Scientist: The target is a phage associated protein from Neisseria, or possibly one domain of it. Its site lies mostly on strands, mixing hydrophobic side chains with glutamines and lysines. The binder is a nanobody, numbered sequentially rather than by an antibody scheme.

Target: MKMIARVTGMKRSKGITEKGQSYDSTKLFIEIQFPESQDMCGFATQEFTYGTYENYEKLLASGVKMPFKAEIDFDFVTTGKVVKQIVTNVVPVFEKPKNS

Starting nanobody: QVQLVESGGGSVQAGGSLRLSCAASGRTFSIYAMAWFRQAPGKERENVAVIWILLGTAYYAESVKGRFTISRDNAKNTVYLQMNSLKPEDTAVYYCAAAINRDGVSLTDDGYDYWGQGTQVTVSS

Computed backbone of the complex, before any changes:
């Protein structure tokens, strides 16, 4: 699934747990529009995994500043008994700089 | 809190179709995902399908993939399970479940905060 959305934040982590389980990720915080309803409006921010720890620096190096708009691809991963939606691609949408 | 009520169960011959409904009420805006589970006699309860409420994307167990479709109607706070090409192995009590505020969705019972009462589906040969 592909959509244009606003990314409001990100974080990264990498290491090994006490049980020897490795972790290596970047997490994005993305505004998702509420479904159309009389009882809902606006956006909810949700957290998604976006690849490894290195993707954090790759995004910063592309020149993005929080918050930013991007074309975002989502997909599923299954790990044992847990299913997550993840981000598989992010293409920032840059706007022209304004002179102040 | 959240209340879930299933409907649409019944008996059908193999190859037939049924549509289950799960109406949610109460604090429904907090629901992150809804799922269908089923329990056949003598078996553990198993995940059938999951829908993420905001994105509207769906996950299916391999045993039902291509035959079952989970969907939602946000105006009615209702999730559906369209079951096509039914087999005797699909005979079970079907449960609706809801999870709130989670990063990932468990395929096991303990990942869900609210449950319906269940509806019987019987598929005869």
């Amino acid at each position: 699934m592909k959509m244009i959305a606003r990314v409001t934040g990100m974080k990264r982590s990498k290491g090994i747990t006490e049980k020897g389980q490795s972790y290596d990720s970047t997490k994005l915080f993305i505004e998702i529009q509420f479904p159309e309803s009389q009882d809902m409006c606006g956006f909810a921010t949700q957290e998604f995994t976006y690849g490894t720890y290195e993707n954090y620096e790759k995004l910063l190096a592309s020149g993005v500043k929080m918050p930013f708009k991007a074309e975002i691809d989502f997909d599923f991963v299954t790990t044992g008994k847990v299913v997550k939606q993840i981000v598989t691609n992010v293409v920032p949408v840059f706007e022209k700089p304004k002179n102040s | 809190q959240v209340q879930l009520v299933e409907s649409g169960g019944g008996s059908v011959q193999a190859g037939g179709s049924l549509r289950l409904s799960c109406a949610a009420s109460g604090r429904t805006f907090s629901i992150y995902a809804m799922a269908w589970f089923r329990q056949a006699p003598g078996k553990e309860r198993e995940n059938v399908a999951v829908i993420w409420i905001l994105l509207g994307t769906a996950y299916y167990a391999e045993s039902v993939k291509g035959r079952f479709t989970i969907s939602r109607d946000n105006a009615k706070n209702t999730v559906y399970l369209q079951m096509n090409s039914l087999k005797p192995e699909d005979t079970a009590v079907y449960y609706c479940a809801a999870a709130i505020n989670r990063d990932g969705v468990s395929l096991t019972d303990d990942g869900y905060d609210y449950w319906g009462q269940g509806t019987q589906v019987t598929v005869s040969s």

How do they meet?

Colleague: Every structure and binding effect here is computed, not measured. In the binder's CDR2, W52 rests on target F76 and V83, L54 and L55 cover a hydrophobic patch around target I32, and T57 hydrogen-bonds to target Q85. In CDR3, V105 and L107 pair backbones with target V83 and K81, and D103 forms a salt bridge with target K84. This design is the first baseline.

Scientist: Should the binder substitutions W to T at position 52 and T to F at position 57 be avoided?

Colleague: Not necessarily; the prediction is neutral. Position 52 leaves target F76 and V83 and takes over the hydrogen bond to target Q85, while F57 reaches target F74 and F76. The exchanged roles may cancel out. The baseline stays.

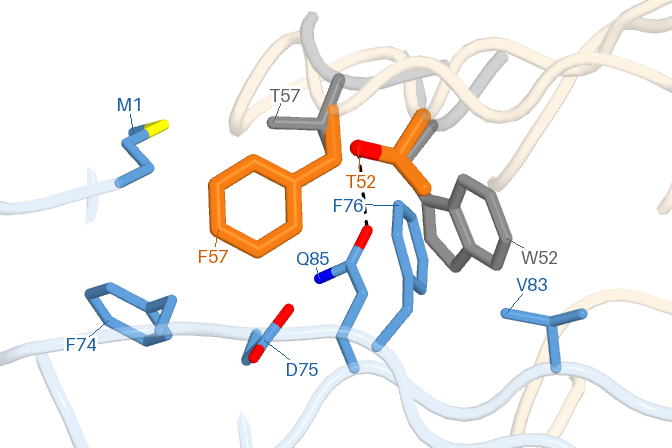
T to F at position 57 and W to T at position 52 near target F76 and Q85, with old side chains gray, new ones orange and target residues blue. In every panel, a dashed line is a polar contact in that particular model; the text follows the consensus of the predictions, so the two can differ.

Scientist: Is D to K at position 103, with T to S at position 108, likely to strengthen binding?

Colleague: No, it is predicted to be neutral, so neither is kept. The salt bridge to target K84 goes and S108 only grazes target K81, suggesting neither original contact is essential.

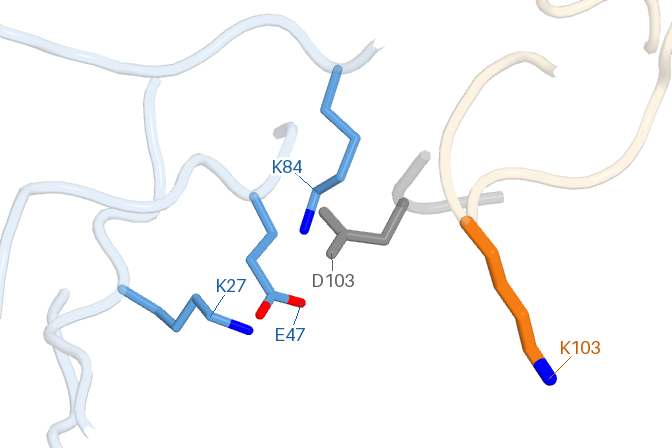
D to K at position 103, with target K27, E47 and K84.

Scientist: Upgrade or downgrade: W to S at position 52, Y to L at position 59 and S to M at position 106?

Colleague: A predicted downgrade. Both aromatic residues lie against target V83 in the baseline, so losing them may matter, but the mutant's placement is too uncertain to tell.

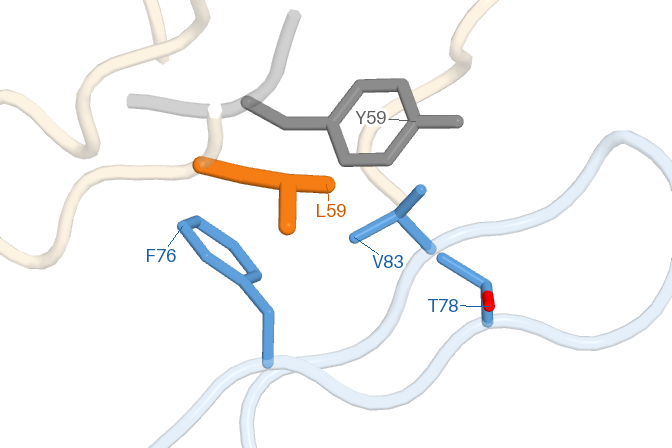
Y to L at position 59, with target F76, T78 and V83.

Scientist: True or false: F to Y at position 29, L to Y at position 55 and Y to D at position 59 loosen binding.

Colleague: True, as modelled. No reliable pose emerges. Tyrosine may fit poorly where L55 meets target I32, F48 and F74, or aspartate may be unwelcome beside target V83.

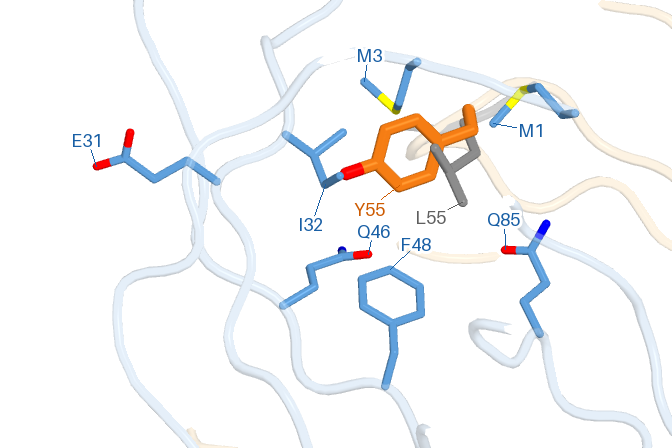
L to Y at position 55, laid onto the baseline's pose, with target M1, I32 and F48.

Scientist: Should I avoid I to T at position 100, N to D at position 101 and V to T at position 105?

Colleague: Not necessarily; computed binding is about level, and the baseline stands. Positions 100 and 101 have no lasting target contact either way. T105 keeps the backbone bond to target V83, though D103 loses its salt bridge.

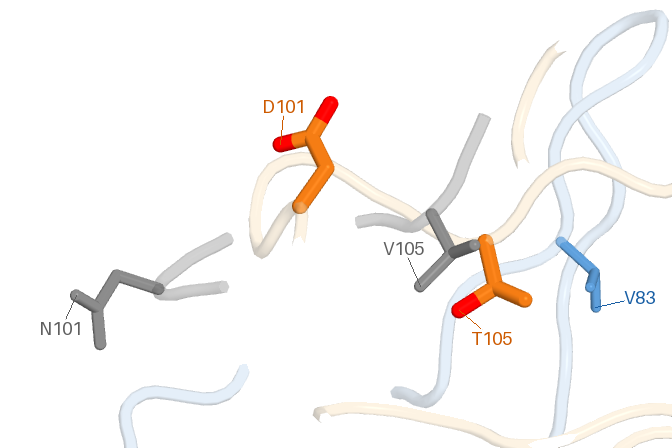
V to T at position 105 and N to D at position 101, with target V83.

Scientist: Are L to W at position 55 and T to E at position 108 likely to strengthen binding?

Colleague: No, they are expected to weaken it. Tryptophan may be too bulky for L55's hydrophobic patch, but without a dependable pose, its effect and that of glutamate near target K81 remain unclear.

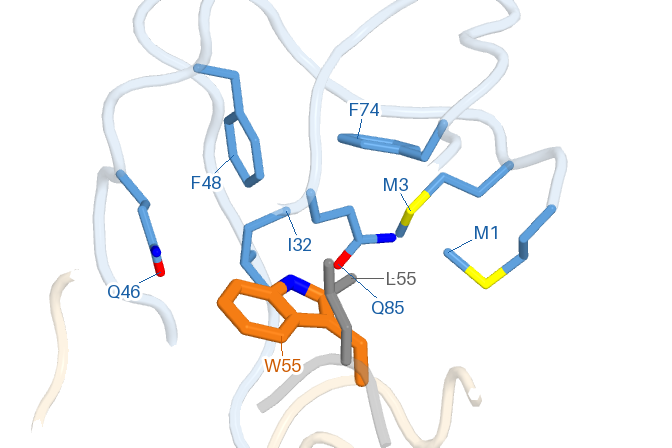
L to W at position 55, with target I32, F48 and F74.

Scientist: Is the mutant with W to L at position 52, L to M at position 55 and T to S at position 57 an upgrade or a downgrade?

Colleague: A predicted upgrade, and the new baseline. L52 lies against target F76 and Q85. M55 retains target I32, F48 and F74, trading target M1 for M3 and Q85. S57 keeps the hydrogen bond and meets target F76. Flexible methionine may follow this patch better, though the credit is shared.

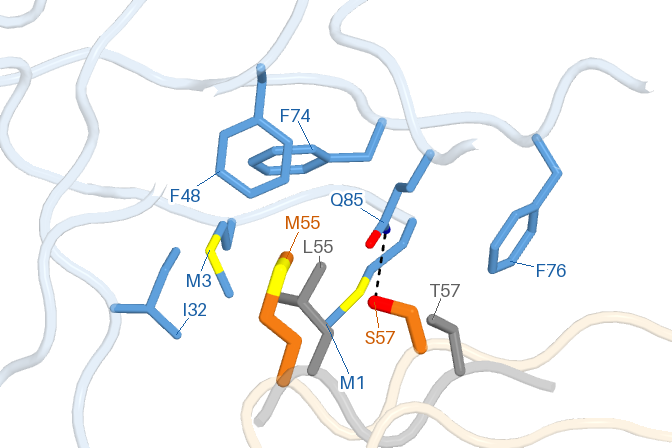
L to M at position 55 and T to S at position 57, with target M3, F48, F76 and Q85.

Scientist: True or false: R to T at position 102 with V to F at position 105 binds less tightly than that baseline.

Colleague: False; it is predicted to bind more tightly, and both carry forward. Position 102 gives up only a glancing touch on target Q46. F105 keeps its hold on target V83 and adds target F76. That aromatic packing plausibly outweighs the contacts lost by L52, M55 and L107.

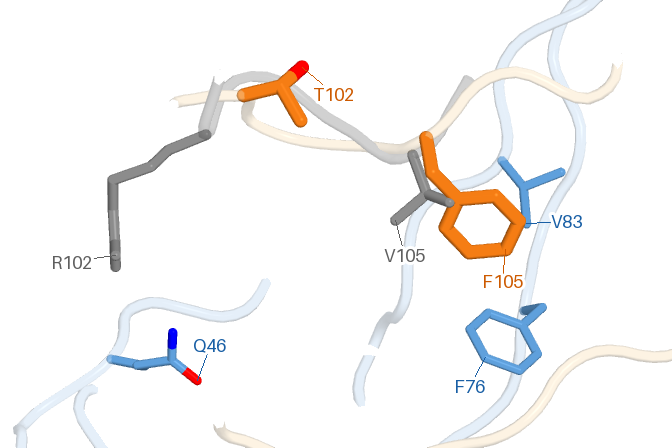
V to F at position 105 and R to T at position 102, with target Q46, F76 and V83.

Scientist: Should D to K at position 103 with F to V at position 105 be avoided?

Colleague: Yes, predicted binding drops. The salt bridge goes, and V105 falls short of target F76. Since K103 appears earlier in a neutral mutant, the missing ring is the likelier cause.

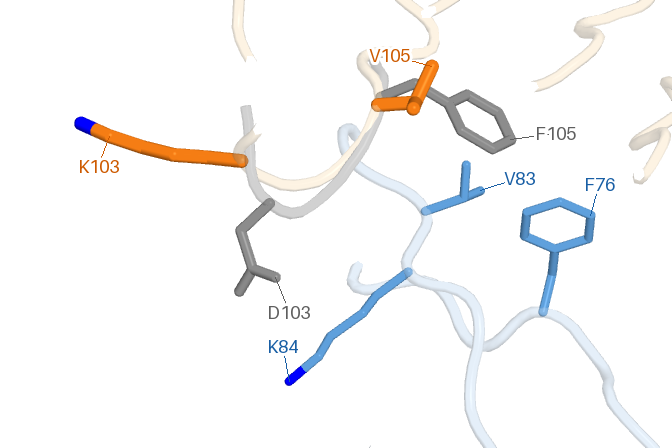
F to V at position 105 and D to K at position 103, with target F76, V83 and K84.

Scientist: Are L to Y at position 54, S to I at position 57 and F to L at position 105 likely to strengthen binding?

Colleague: No, modelled binding is far weaker. They alter packing at target I32, F34 and F76 and remove a hydroxyl beside target Q85. The mutant cannot be placed reliably, so the cause is unresolved.

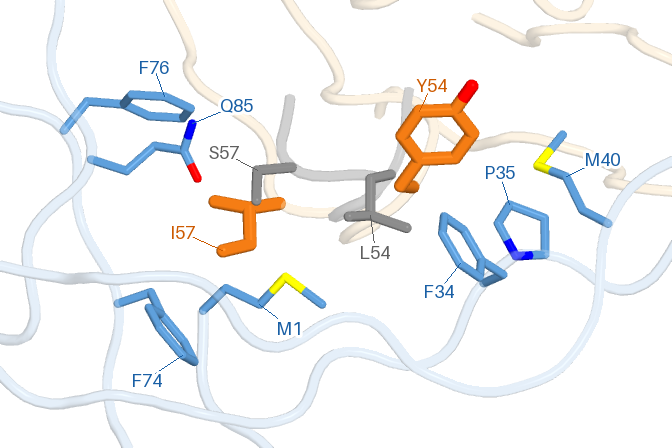
L to Y at position 54 and S to I at position 57, with target F34, F76 and Q85.

Scientist: Upgrade or downgrade: F to W at position 105 and T to D at position 108?

Colleague: A large predicted downgrade, which the contacts don't explain. W105 still meets target F76 and V83, and D108 even gains a salt bridge to target K81.

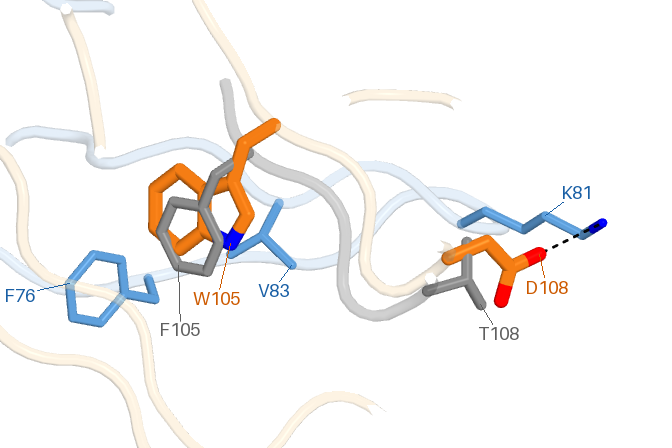
F to W at position 105 and T to D at position 108, with target F76, K81 and V83.

Scientist: True or false: G to F at position 104, F to I at position 105 and D to K at position 110 weaken binding.

Colleague: True, by prediction. F104 gains packing on target V82, I105 keeps phenylalanine's partners, and K110 makes no stable contact, while D103 loses its salt bridge. The loop may miss glycine's flexibility or the flat ring at 105.

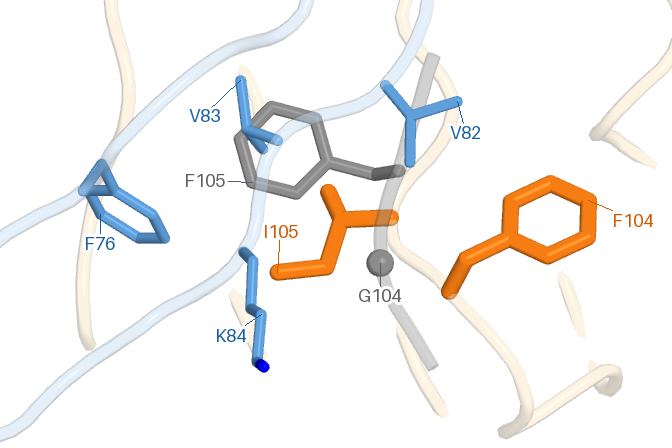
F to I at position 105 and G to F at position 104, with target F76, V82 and V83.

Scientist: Should I avoid A to T at position 99, D to K at position 103 and Y to W at position 112?

Colleague: No, they boost predicted binding and give the new baseline. Neither T99 nor W112 steadily touches the target, and K103 forfeits the salt bridge. However, L52 regains target F76 and M55 regains target Q85, so the benefit may be indirect, through loop shape.

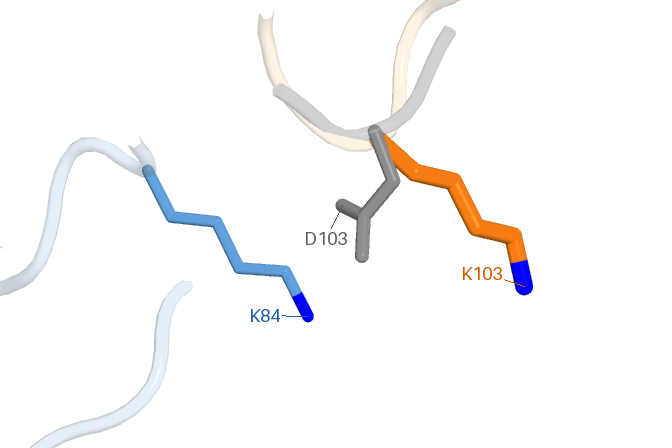
D to K at position 103, with target K84.

Scientist: Are L to I at position 52, S to D at position 57 and L to I at position 107 likely to strengthen binding?

Colleague: No, they are expected to weaken it. I52 loses target Q85, and I107 shifts its packing from target V83 to K81. D57 keeps the hydrogen bond but puts charge against hydrophobic target M1 and F76. Any of these could contribute.

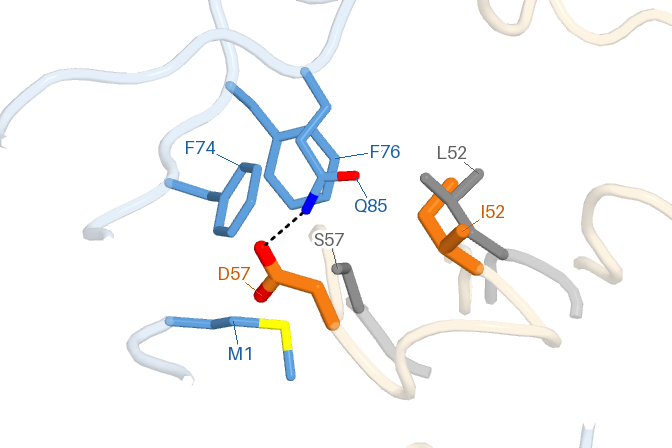
S to D at position 57 and L to I at position 52, with target M1, F76 and Q85.

Scientist: Upgrade or downgrade: S to G at position 57, F to Y at position 105 and T to V at position 108?

Colleague: A steep downgrade, as computed. V108 still meets target K81, but G57 loses the bond to target Q85, Y105 loses target F76, and binder Y59 leaves target F76 and V83. The central packing seems to unravel.

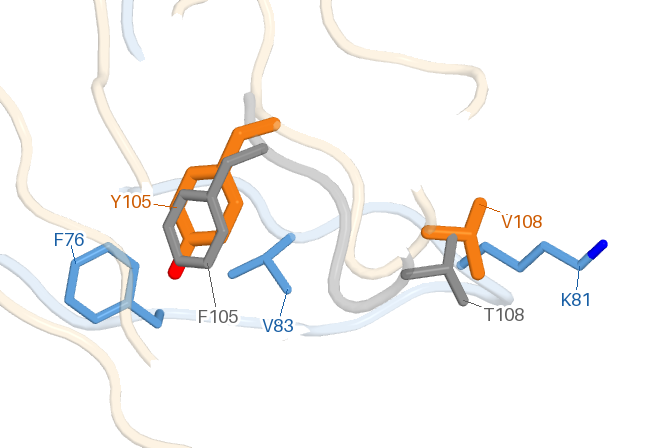
F to Y at position 105 and T to V at position 108, with target F76, K81 and V83.

Scientist: True or false: L to V at position 54, G to F at position 104 and F to Y at position 105 loosen binding.

Colleague: True, and the predicted loss is large. V54 trades target Q46 for P35, F104 meets target V82, and Y105 retains target F76 and V83. Tyrosine's hydroxyl may suit that hydrophobic spot poorly, but nothing isolates it.

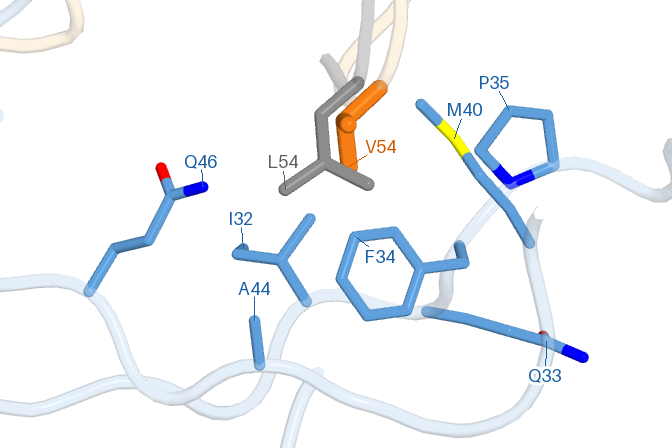
L to V at position 54, with target I32, F34, P35 and Q46.

Scientist: Should L to W at position 54, A to L at position 58 and F to Y at position 105 be avoided?

Colleague: Yes, modelled binding falls sharply. W54 trades target Q46 for P35 and A44, L58 only brushes target F76, and binder Y59 loses target V83. New contacts, including a salt bridge from D110 to target K81, don't compensate. Y105 keeps its partners but is again a suspect.

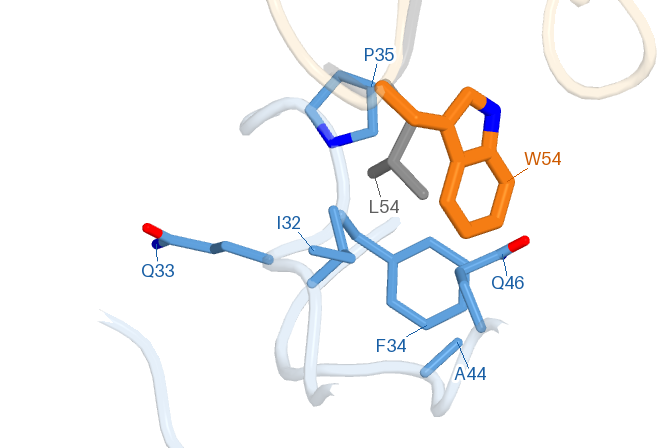
L to W at position 54, with target I32, F34, P35 and A44.

Scientist: Are M to L at position 55 and F to V at position 105 likely to strengthen binding?

Colleague: No, predicted binding is much weaker. L55 touches target M1 instead of M3, and V105 loses target F76. This suggests that the reach of methionine, phenylalanine or both matters.

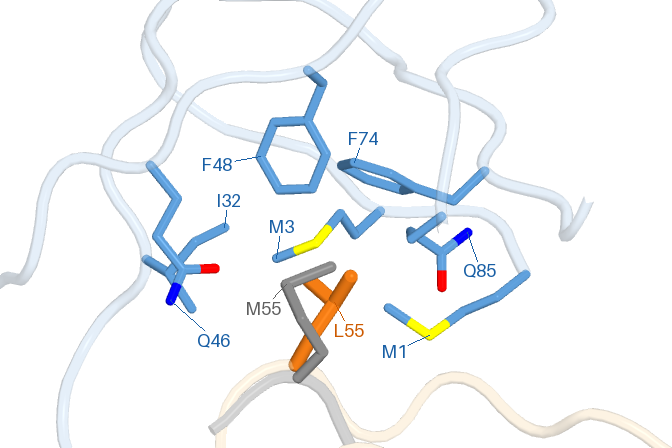
M to L at position 55, with target M1, M3, I32 and F48.

Scientist: Which design comes out best?

Colleague: The baseline carrying L52, M55, S57, T99, T102, K103, F105 and W112. It is predicted to bind far better than the start, with moderate confidence in its interface.

Final nanobody: QVQLVESGGGSVQAGGSLRLSCAASGRTFSIYAMAWFRQAPGKERENVAVILILMGSAYYAESVKGRFTISRDNAKNTVYLQMNSLKPEDTAVYYCAATINTKGFSLTDDGWDYWGQGTQVTVSS

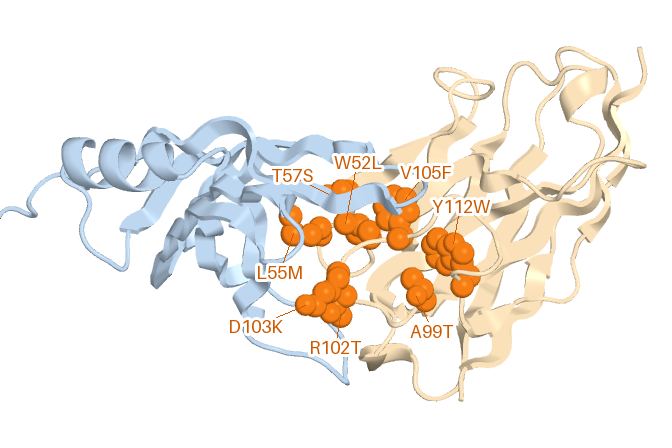
The whole final complex, target pale blue and binder pale orange, with side chains that differ from the start as orange spheres.

Scientist: So what does this target want from a binder?

Colleague: The predictions favor well-fitted hydrophobic side chains alongside backbone pairing. In CDR2, that means leucine at 52 against target F76 and Q85, leucine at 54 against target I32, F34 and Q46, and flexible methionine at 55 among target M3, I32, F48 and F74. Small, uncharged serine at 57 hydrogen-bonds to target Q85. Binder Y59 and F105 cover target F76 and V83, the backbones of F105 and L107 pair with target V83 and K81, and T108 rests on target K81.

The predictions disfavor mutants with large aromatics at 54 or 55, or with replacements for Y59 or F105, even tyrosine or tryptophan at 105. Those substitutions always come with others, so individual blame is an inference. Salt bridges seem to offer little: the one to target K84 is dispensable, and those to target K81 appear in mutants predicted to bind far worse.